Target, a UrcA family protein from Novosphingobium sp. 17-62-19: MKFAAALTVAALHLHANAGAREQPATDAEREQAGDTYIGCQIEKARRLDDGLSDAMTIGRAIAASCRTEMENLARVLAKGEKRDRVRLLVIDRLASHAAQDASVVVLLERKRRTDPGMRQ

Starting nanobody, numbered sequentially along the chain: QVQLVESGGGLVQPGGSLRLSCAASGFTKYIQQVAWFRQAPGKEREGVSWLRTDDGSTTYVDSVKDRFTISRHNANNTVYLQMNMLKPEDTAIYYCAAESLLGAYKEDLFYYYWGQGTQVTVSS

Folding the sequences together gives this model.
Amino acid sequence: MKFAAALTVAALHLHANAGAREQPATDAEREQAGDTYIGCQIEKARRLDDGLSDAMTIGRAIAASCRTEMENLARVLAKGEKRDRVRLLVIDRLASHAAQDASVVVLLERKRRTDPGMRQ
Amino acid sequence: QVQLVESGGGLVQPGGSLRLSCAASGFTKYIQQVAWFRQAPGKEREGVSWLRTDDGSTTYVDSVKDRFTISRHNANNTVYLQMNMLKPEDTAIYYCAAESLLGAYKEDLFYYYWGQGTQVTVSS
């Protein structure tokens, strides 16, 4: 029965978080978290860019709007890492660059809208 | 979604050369850096070479600096690792990885798109 296998996986995951050694995230888990974060940034860039504000101003707004997705990506990337300094480095780097990363997304989305292929 | 596929691994004698390829497909325009990592038996995965997609600048770990060259061919969305003067200590599974974060991070923890790996064996 597929339901029994799914429940076993969920129980193992909760057990690992509660008291056992946490395993590193799988490639699939990392990819999903990354796609979710970049997807949030793209969606917000499309909604928030008025064409008048500079990209960093919009990037700061995107960073605030996508904070949960950024924090989840940081958690997933640092999963299973026992060295507190390395874990904090990942979290700090993502947080401190969030607005800058989002501003690049704004600029790339602006370029997409003006690409001659997009006008076709 | 980004998909990375490595190729070009194999068995080679010391002093030989190999060229690895990393073909990228999918949602690639937001990729800020592509990197090669390697993992030898019983060792931690380590970074080898990094290429920034915005300006093409490259970085290498000291142990490969004069022997390996990372490059990009924009027309086919492929990144290469030319490996010359290969040594037995270069034996490893080589991974292509990509990240979309500004700041050009080198640590594997910042990479969330990974290829399947390709084996390179340098045997005497």
């Amino acid at each position: 029965m597929k339901f029994a296998a799914a429940l076993t996986v969920a129980a193992l995951h909760l057990h690992a978080n509660a008291g056992a050694r946490e395993q590193p995230a799988t490639d699939a888990e990392r990819e999903q978290a990354g796609d979710t974060y970049i997807g949030c940034q793209i969606e917000k860039a499309r909604r928030l860019d008025d064409g008048l504000s500079d990209a960093m101003t919009i990037g700061r707004a995107i960073a605030a709007s996508c904070r949960t997705e950024m924090e989840n990506l940081a958690r997933v990337l640092a999963k299973g890492e026992k060295r507190d300094r390395v874990r904090l480095l990942v979290i700090d780097r993502l947080a401190s660059h969030a607005a800058q990363d989002a501003s690049v997304v704004v600029l790339l989305e602006r370029k997409r809208r003006t690409d001659p292929g997009m006008r076709q | 979604q980004v998909q990375l596929v490595e190729s070009g691994g194999g068995l080679v004698q010391p002093g030989g050369s190999l060229r690895l390829s990393c073909a990228a497909s999918g949602f690639t325009k937001y990729i800020q850096q592509v990197a090669w990592f390697r993992q030898a038996p019983g060792k931690e995965r380590e970074g080898v070479s990094w290429l920034r997609t915005d300006d093409g600048s490259t970085t290498y770990v000291d142990s490969v600096k004069d022997r390996f060259t990372i490059s990009r061919h924009n027309a086919n969305n492929t990144v290469y690792l030319q490996m010359n003067m290969l040594k037995p200590e270069d034996t490893a599974i080589y991974y292509c990885a990509a990240e979309s974060l500004l700041g050009a991070y080198k640590e594997d923890l910042f990479y969330y798109y990974w290829g399947q790996g390709t084996q390179v064996t340098v045997s005497s």

All structures and effects on binding described here are computed predictions, not experimental measurements.

## Mutant 1: Y111Q and Y112R

Together, Y111Q and Y112R in CDR3 are expected to reduce affinity greatly relative to the starting design. The binder's Tyr111 only grazes the target, but Tyr112 rests against target Arg30, Gly34, Leu73 and Leu77 and shares a backbone hydrogen bond with Glu31. The mutant cannot be placed reliably on the target. Arginine probably suits the leucine surface poorly, although either substitution could be responsible.

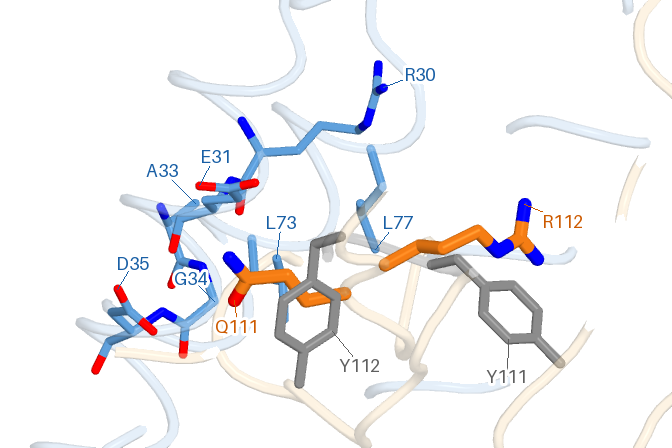
Y111Q and Y112R overlaid on the earlier pose near target Arg30, Leu73 and Leu77, with old side chains gray, new ones orange and target residues blue. Each close-up shows one of several predicted models, with close polar atoms joined by dashes; the text follows the consensus of the predictions, so the two can differ.

## Mutant 2: L101H and L102R

The CDR3 pair L101H and L102R is expected to reduce affinity sharply. In the starting design, Leu101 touches target Leu94 and Asp101, while Leu102 lies against target Gln100, Asp101 and Val104, its backbone hydrogen-bonded to Asp101. An arginine might seem a natural partner for that aspartate, yet no dependable binding geometry emerges, and the two effects cannot be separated.

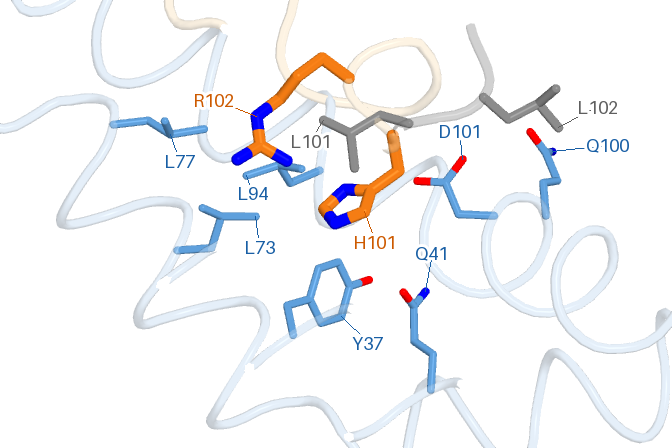
L101H and L102R on the earlier pose, with target Leu94, Gln100 and Asp101.

## Mutant 3: L101D and F110I

A large loss of affinity is predicted for L101D with F110I. The binder's Phe110, also in CDR3, normally contacts target Val90 and Arg93. The mutant's placement is uncertain, but a carboxylate at position 101 could repel target Asp101, and isoleucine may cover less surface than the ring.

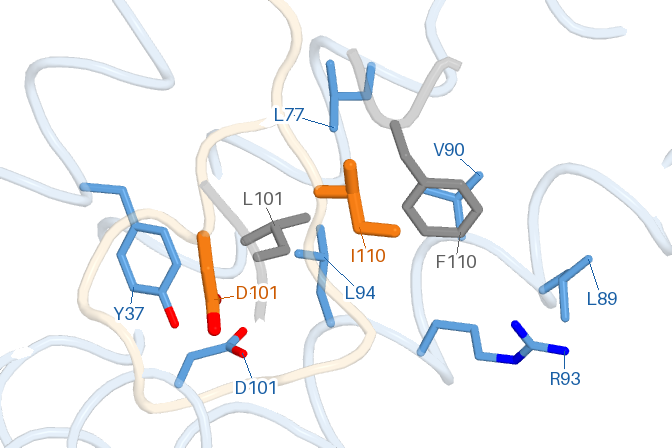
L101D and F110I on the earlier pose, with target Val90, Arg93, Leu94 and Asp101.

## Mutant 4: F27Y

In CDR1, F27Y is expected to reduce affinity markedly. The binder's Phe27 sits against target Ile42, and adding just a hydroxyl leaves no convincing model of the complex. Burying a polar group beside isoleucine may be costly, though this contact hardly explains so large an effect.

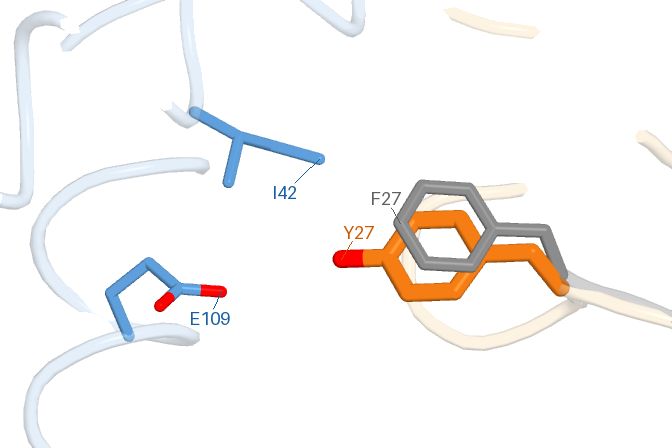
F27Y on the earlier pose, beside target Ile42 and Glu109.

## Mutant 5: F110R

Predicted affinity falls steeply with F110R. A flexible cation replaces the ring that lay on target Val90 and Arg93, and the binder no longer has a well-defined position. Arginine is plausibly a poor neighbour for both a nonpolar valine and another arginine. The starting design remains the current lead.

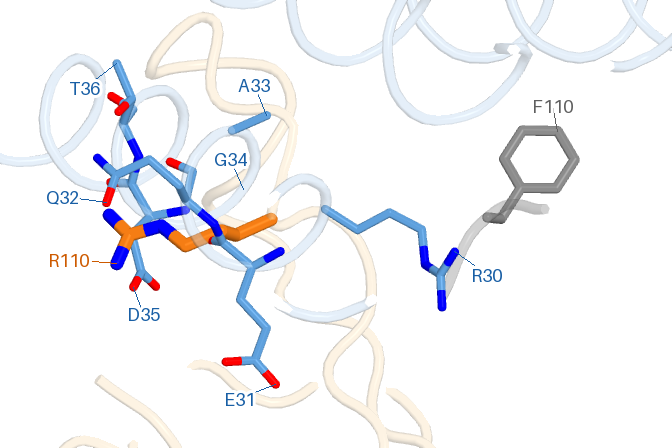
F110R on the earlier pose, with target residues Arg30 through Thr36.

## Mutant 6: L102S and A104E

Combining L102S and A104E in CDR3 is expected to enhance affinity greatly. Ser102 gives up the leucine's packing against target Gln100 and Val104, but keeps the backbone hydrogen bond to Asp101 and adds one from its hydroxyl. The binder's Ala104 had no consistent partner, whereas Glu104 makes a backbone hydrogen bond to target Arg93.

Elsewhere, binder Phe110 reaches target Leu94 and framework Arg45 is no longer near the like charge of target Arg30, although binder Tyr105 loses its hydrogen bond to target His97. Better polar pairing may explain the gain, but neither substitution can be credited alone. This mutant becomes the current lead.

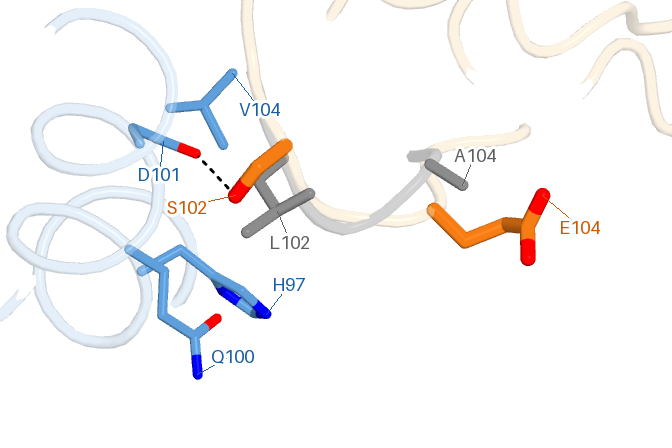
L102S and A104E with target His97, Gln100, Asp101 and Val104.

## Mutant 7: F110L

Against the new lead, F110L is expected to reduce affinity. Leucine still meets target Val90 and Arg93 but misses Leu94, and a new contact between binder Leu109 and target Glu81 apparently does not compensate. Taken with F110R, this suggests that the site prefers a side chain that is both nonpolar and broad.

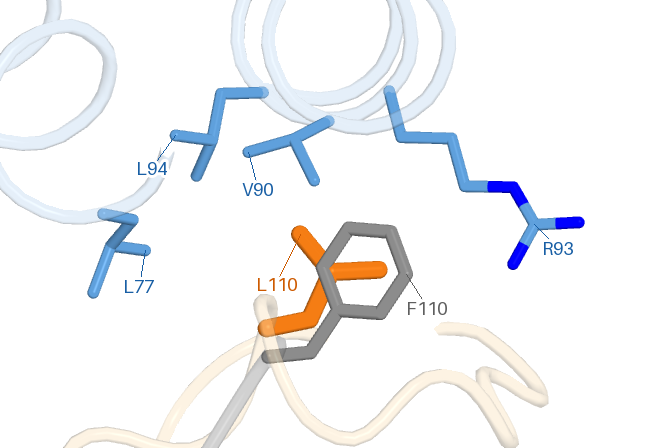
F110L with target Leu77, Val90, Arg93 and Leu94.

## Mutant 8: L101N

L101N lowers the expected affinity. The binder's Leu101 packs against target Asp101, while asparagine only brushes Asp101 and Leu94. Binder Ser102 and Phe110 also lose packing, although Tyr30 and Ser100 gain contacts with target Val105 and Ile38, respectively. The smaller, polar amide probably fills this space less well, and leucine stays.

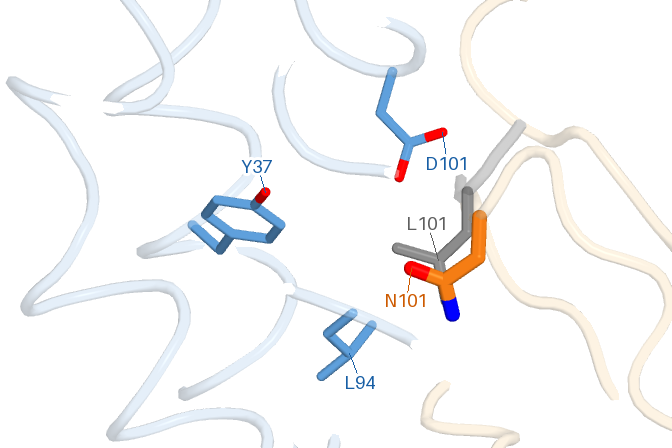
L101N with target Tyr37, Leu94 and Asp101.

## Mutant 9: E107S

The CDR3 substitution E107S is expected to enhance affinity. The binder's Glu107 made only glancing contact with target Arg93, and serine has no lasting contact at all. However, binder Tyr105 now packs against target Leu94, so the benefit may be indirect, arising from how the loop settles. Ser107 joins Ser102 and Glu104 in the current lead.

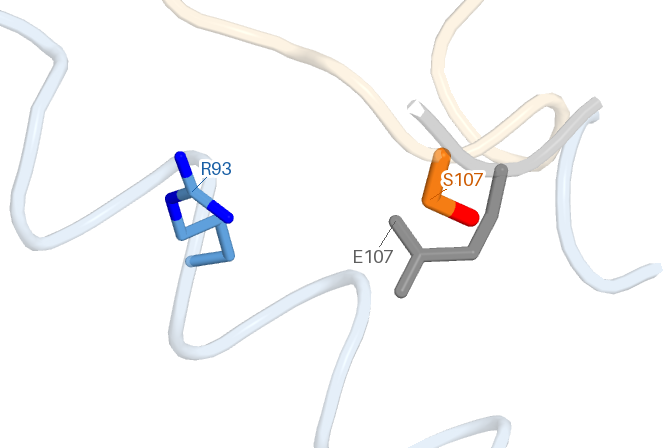
E107S with target Arg93.

## Mutant 10: E99L

Higher affinity is predicted for E99L, near the start of CDR3. Neither side chain steadily touches the target, but other contacts shift. Binder Gly103 and Glu104 make backbone hydrogen bonds to target Asp101 and Arg93, respectively, and Ser102 transfers its packing from target Asp101 to Val104. Meanwhile, binder Gln32 loosens from target Val104, and Glu104 loses a hydrogen bond to target Gln100. Leucine may favor a loop shape that presents its backbone better. The substitution is carried forward.

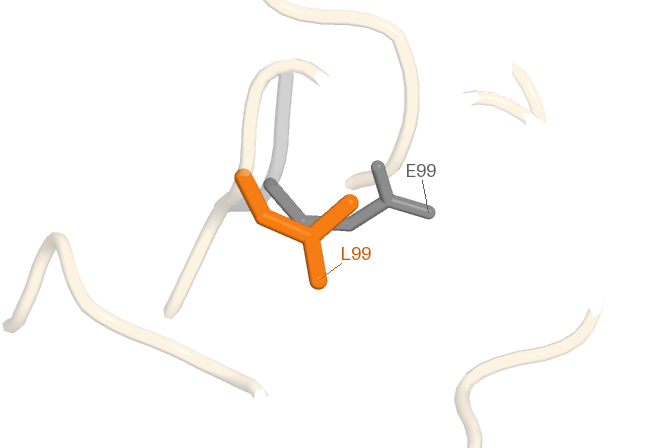
E99L, with no target residue close enough to be drawn.

## Mutant 11: Y113F

Y113F, at the end of CDR3, is expected to reduce affinity substantially. The binder's Tyr113 lies against target Glu31 and Asp35 and hydrogen-bonds to Asp35. Phenylalanine still packs, now on Gly34 and Asp35, but cannot make that bond. The backbone bond from binder Gly103 to target Asp101 also disappears. Despite some new contacts elsewhere, the hydroxyl appears to be an important anchor.

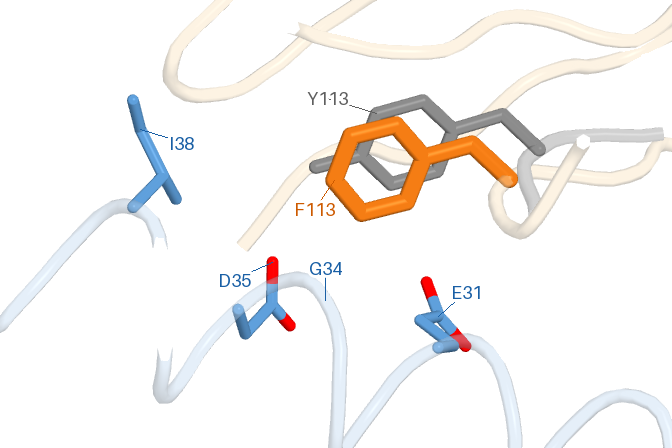
Y113F with target Glu31, Gly34, Asp35 and Ile38.

## Mutant 12: Y111D

With Y111D, expected affinity drops far below that of the current lead. The binder's Tyr111 merely skims target Arg30 and Leu77, yet the mutant yields no trustworthy complex. Direct contacts do not explain this. The ring may support the shape of CDR3, which would also fit the earlier mutant containing Y111Q.

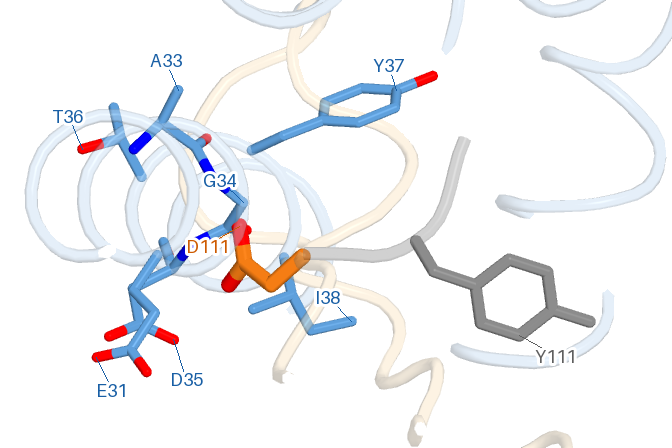
Y111D on the earlier pose, with target Glu31, Gly34, Asp35 and Tyr37.

## Mutant 13: Y105R

Y105R is expected to reduce affinity strongly. In the current lead, Tyr105 of CDR3 spreads across target Arg93, Leu94, His97 and Asp101 and hydrogen-bonds to Asp101. Arginine forms a salt bridge with that aspartate but packs only against His97, and binder Glu104 loses its backbone bonds to target Arg93 and His97. A charge pair seems a poor trade for a ring that both covers surface and donates a hydrogen bond.

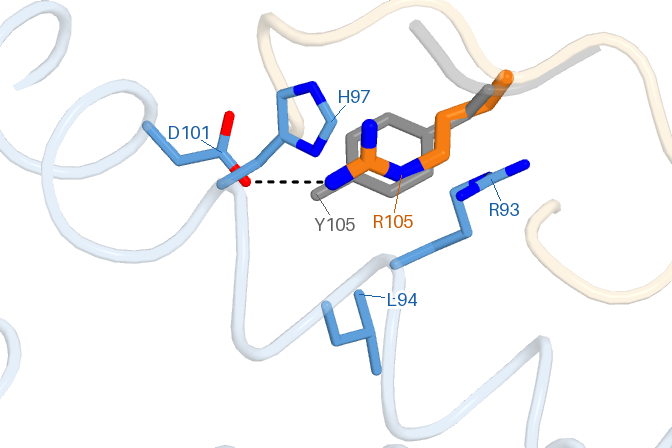
Y105R with target Arg93, Leu94, His97 and Asp101.

## Mutant 14: Y30L and Q32N

The CDR1 substitutions Y30L and Q32N bring a large predicted reduction in affinity. The binder's Tyr30 covers target Ile38, Ile42 and Leu108 and hydrogen-bonds to Glu109, whereas leucine retains only Ile42. Binder Phe27 also loses its contact with Ile42. Binder position 32 is peripheral before and after, so losing the tyrosine is the likelier cause, though it is not tested alone.

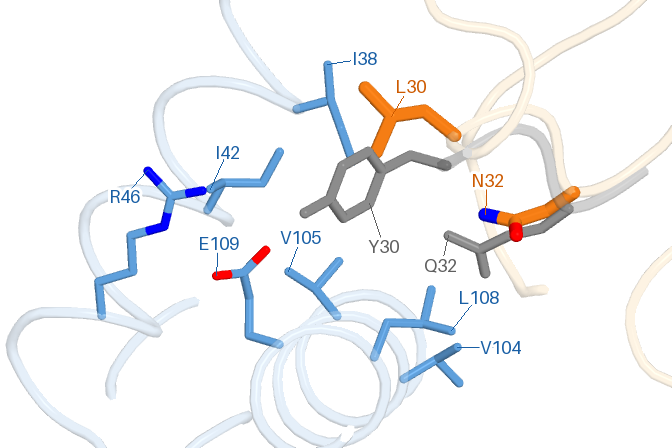
Y30L and Q32N with target Ile38, Ile42, Leu108 and Glu109.

## Mutant 15: L101N

Repeated in a lead that now includes Leu99 and Ser107, L101N is expected to reduce affinity greatly. Here the binder's Leu101 contacts target Tyr37 as well as Asp101. Asparagine keeps only Asp101, and binder Tyr105 stops packing against that residue. The penalty exceeds that in mutant 8, perhaps because leucine now has an aromatic partner to lose.

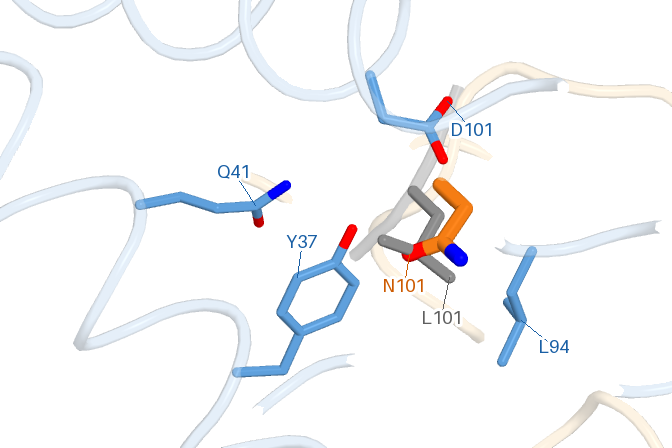
L101N with target Tyr37, Gln41, Leu94 and Asp101.

## What this target wants from a binder

The best design carries E99L, L102S, A104E and E107S. Its interface is modelled with confidence, and its expected affinity is far above that of the starting nanobody.

Final sequence: QVQLVESGGGLVQPGGSLRLSCAASGFTKYIQQVAWFRQAPGKEREGVSWLRTDDGSTTYVDSVKDRFTISRHNANNTVYLQMNMLKPEDTAIYYCAALSLSGEYKSDLFYYYWGQGTQVTVSS

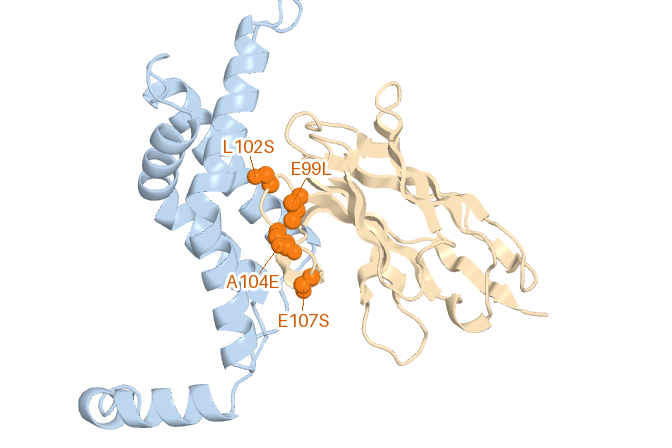
The final complex, with the target pale blue, the binder pale orange and side chains that differ from the start as orange spheres.

The predictions favor aromatic and nonpolar side chains laid across the target's helices. In CDR1, Phe27 and Tyr30 cover the patch around target Ile42. In CDR3, Leu101 meets target Tyr37, Phe110 meets Val90 and Arg93, and Tyr112 meets Arg30, Gly34 and Leu73. Tyrosine suits sites bordered by a carboxylate: binder Tyr30, Tyr105 and Tyr113 hydrogen-bond to target Glu109, Asp101 and Asp35, respectively.

Around target Arg93, His97 and Asp101, the models favor backbone hydrogen bonds from binder residues 102 to 104, with Ser102 and Glu104 supported as a pair. Leu99 and Ser107 are preferred to glutamate, probably through loop shape.

The predictions argue against shrinking the contact rings or exchanging them for charges, making position 101 polar, adding a hydroxyl at 27 or removing the one at 113. They also favor keeping Tyr111, however little of the target it touches.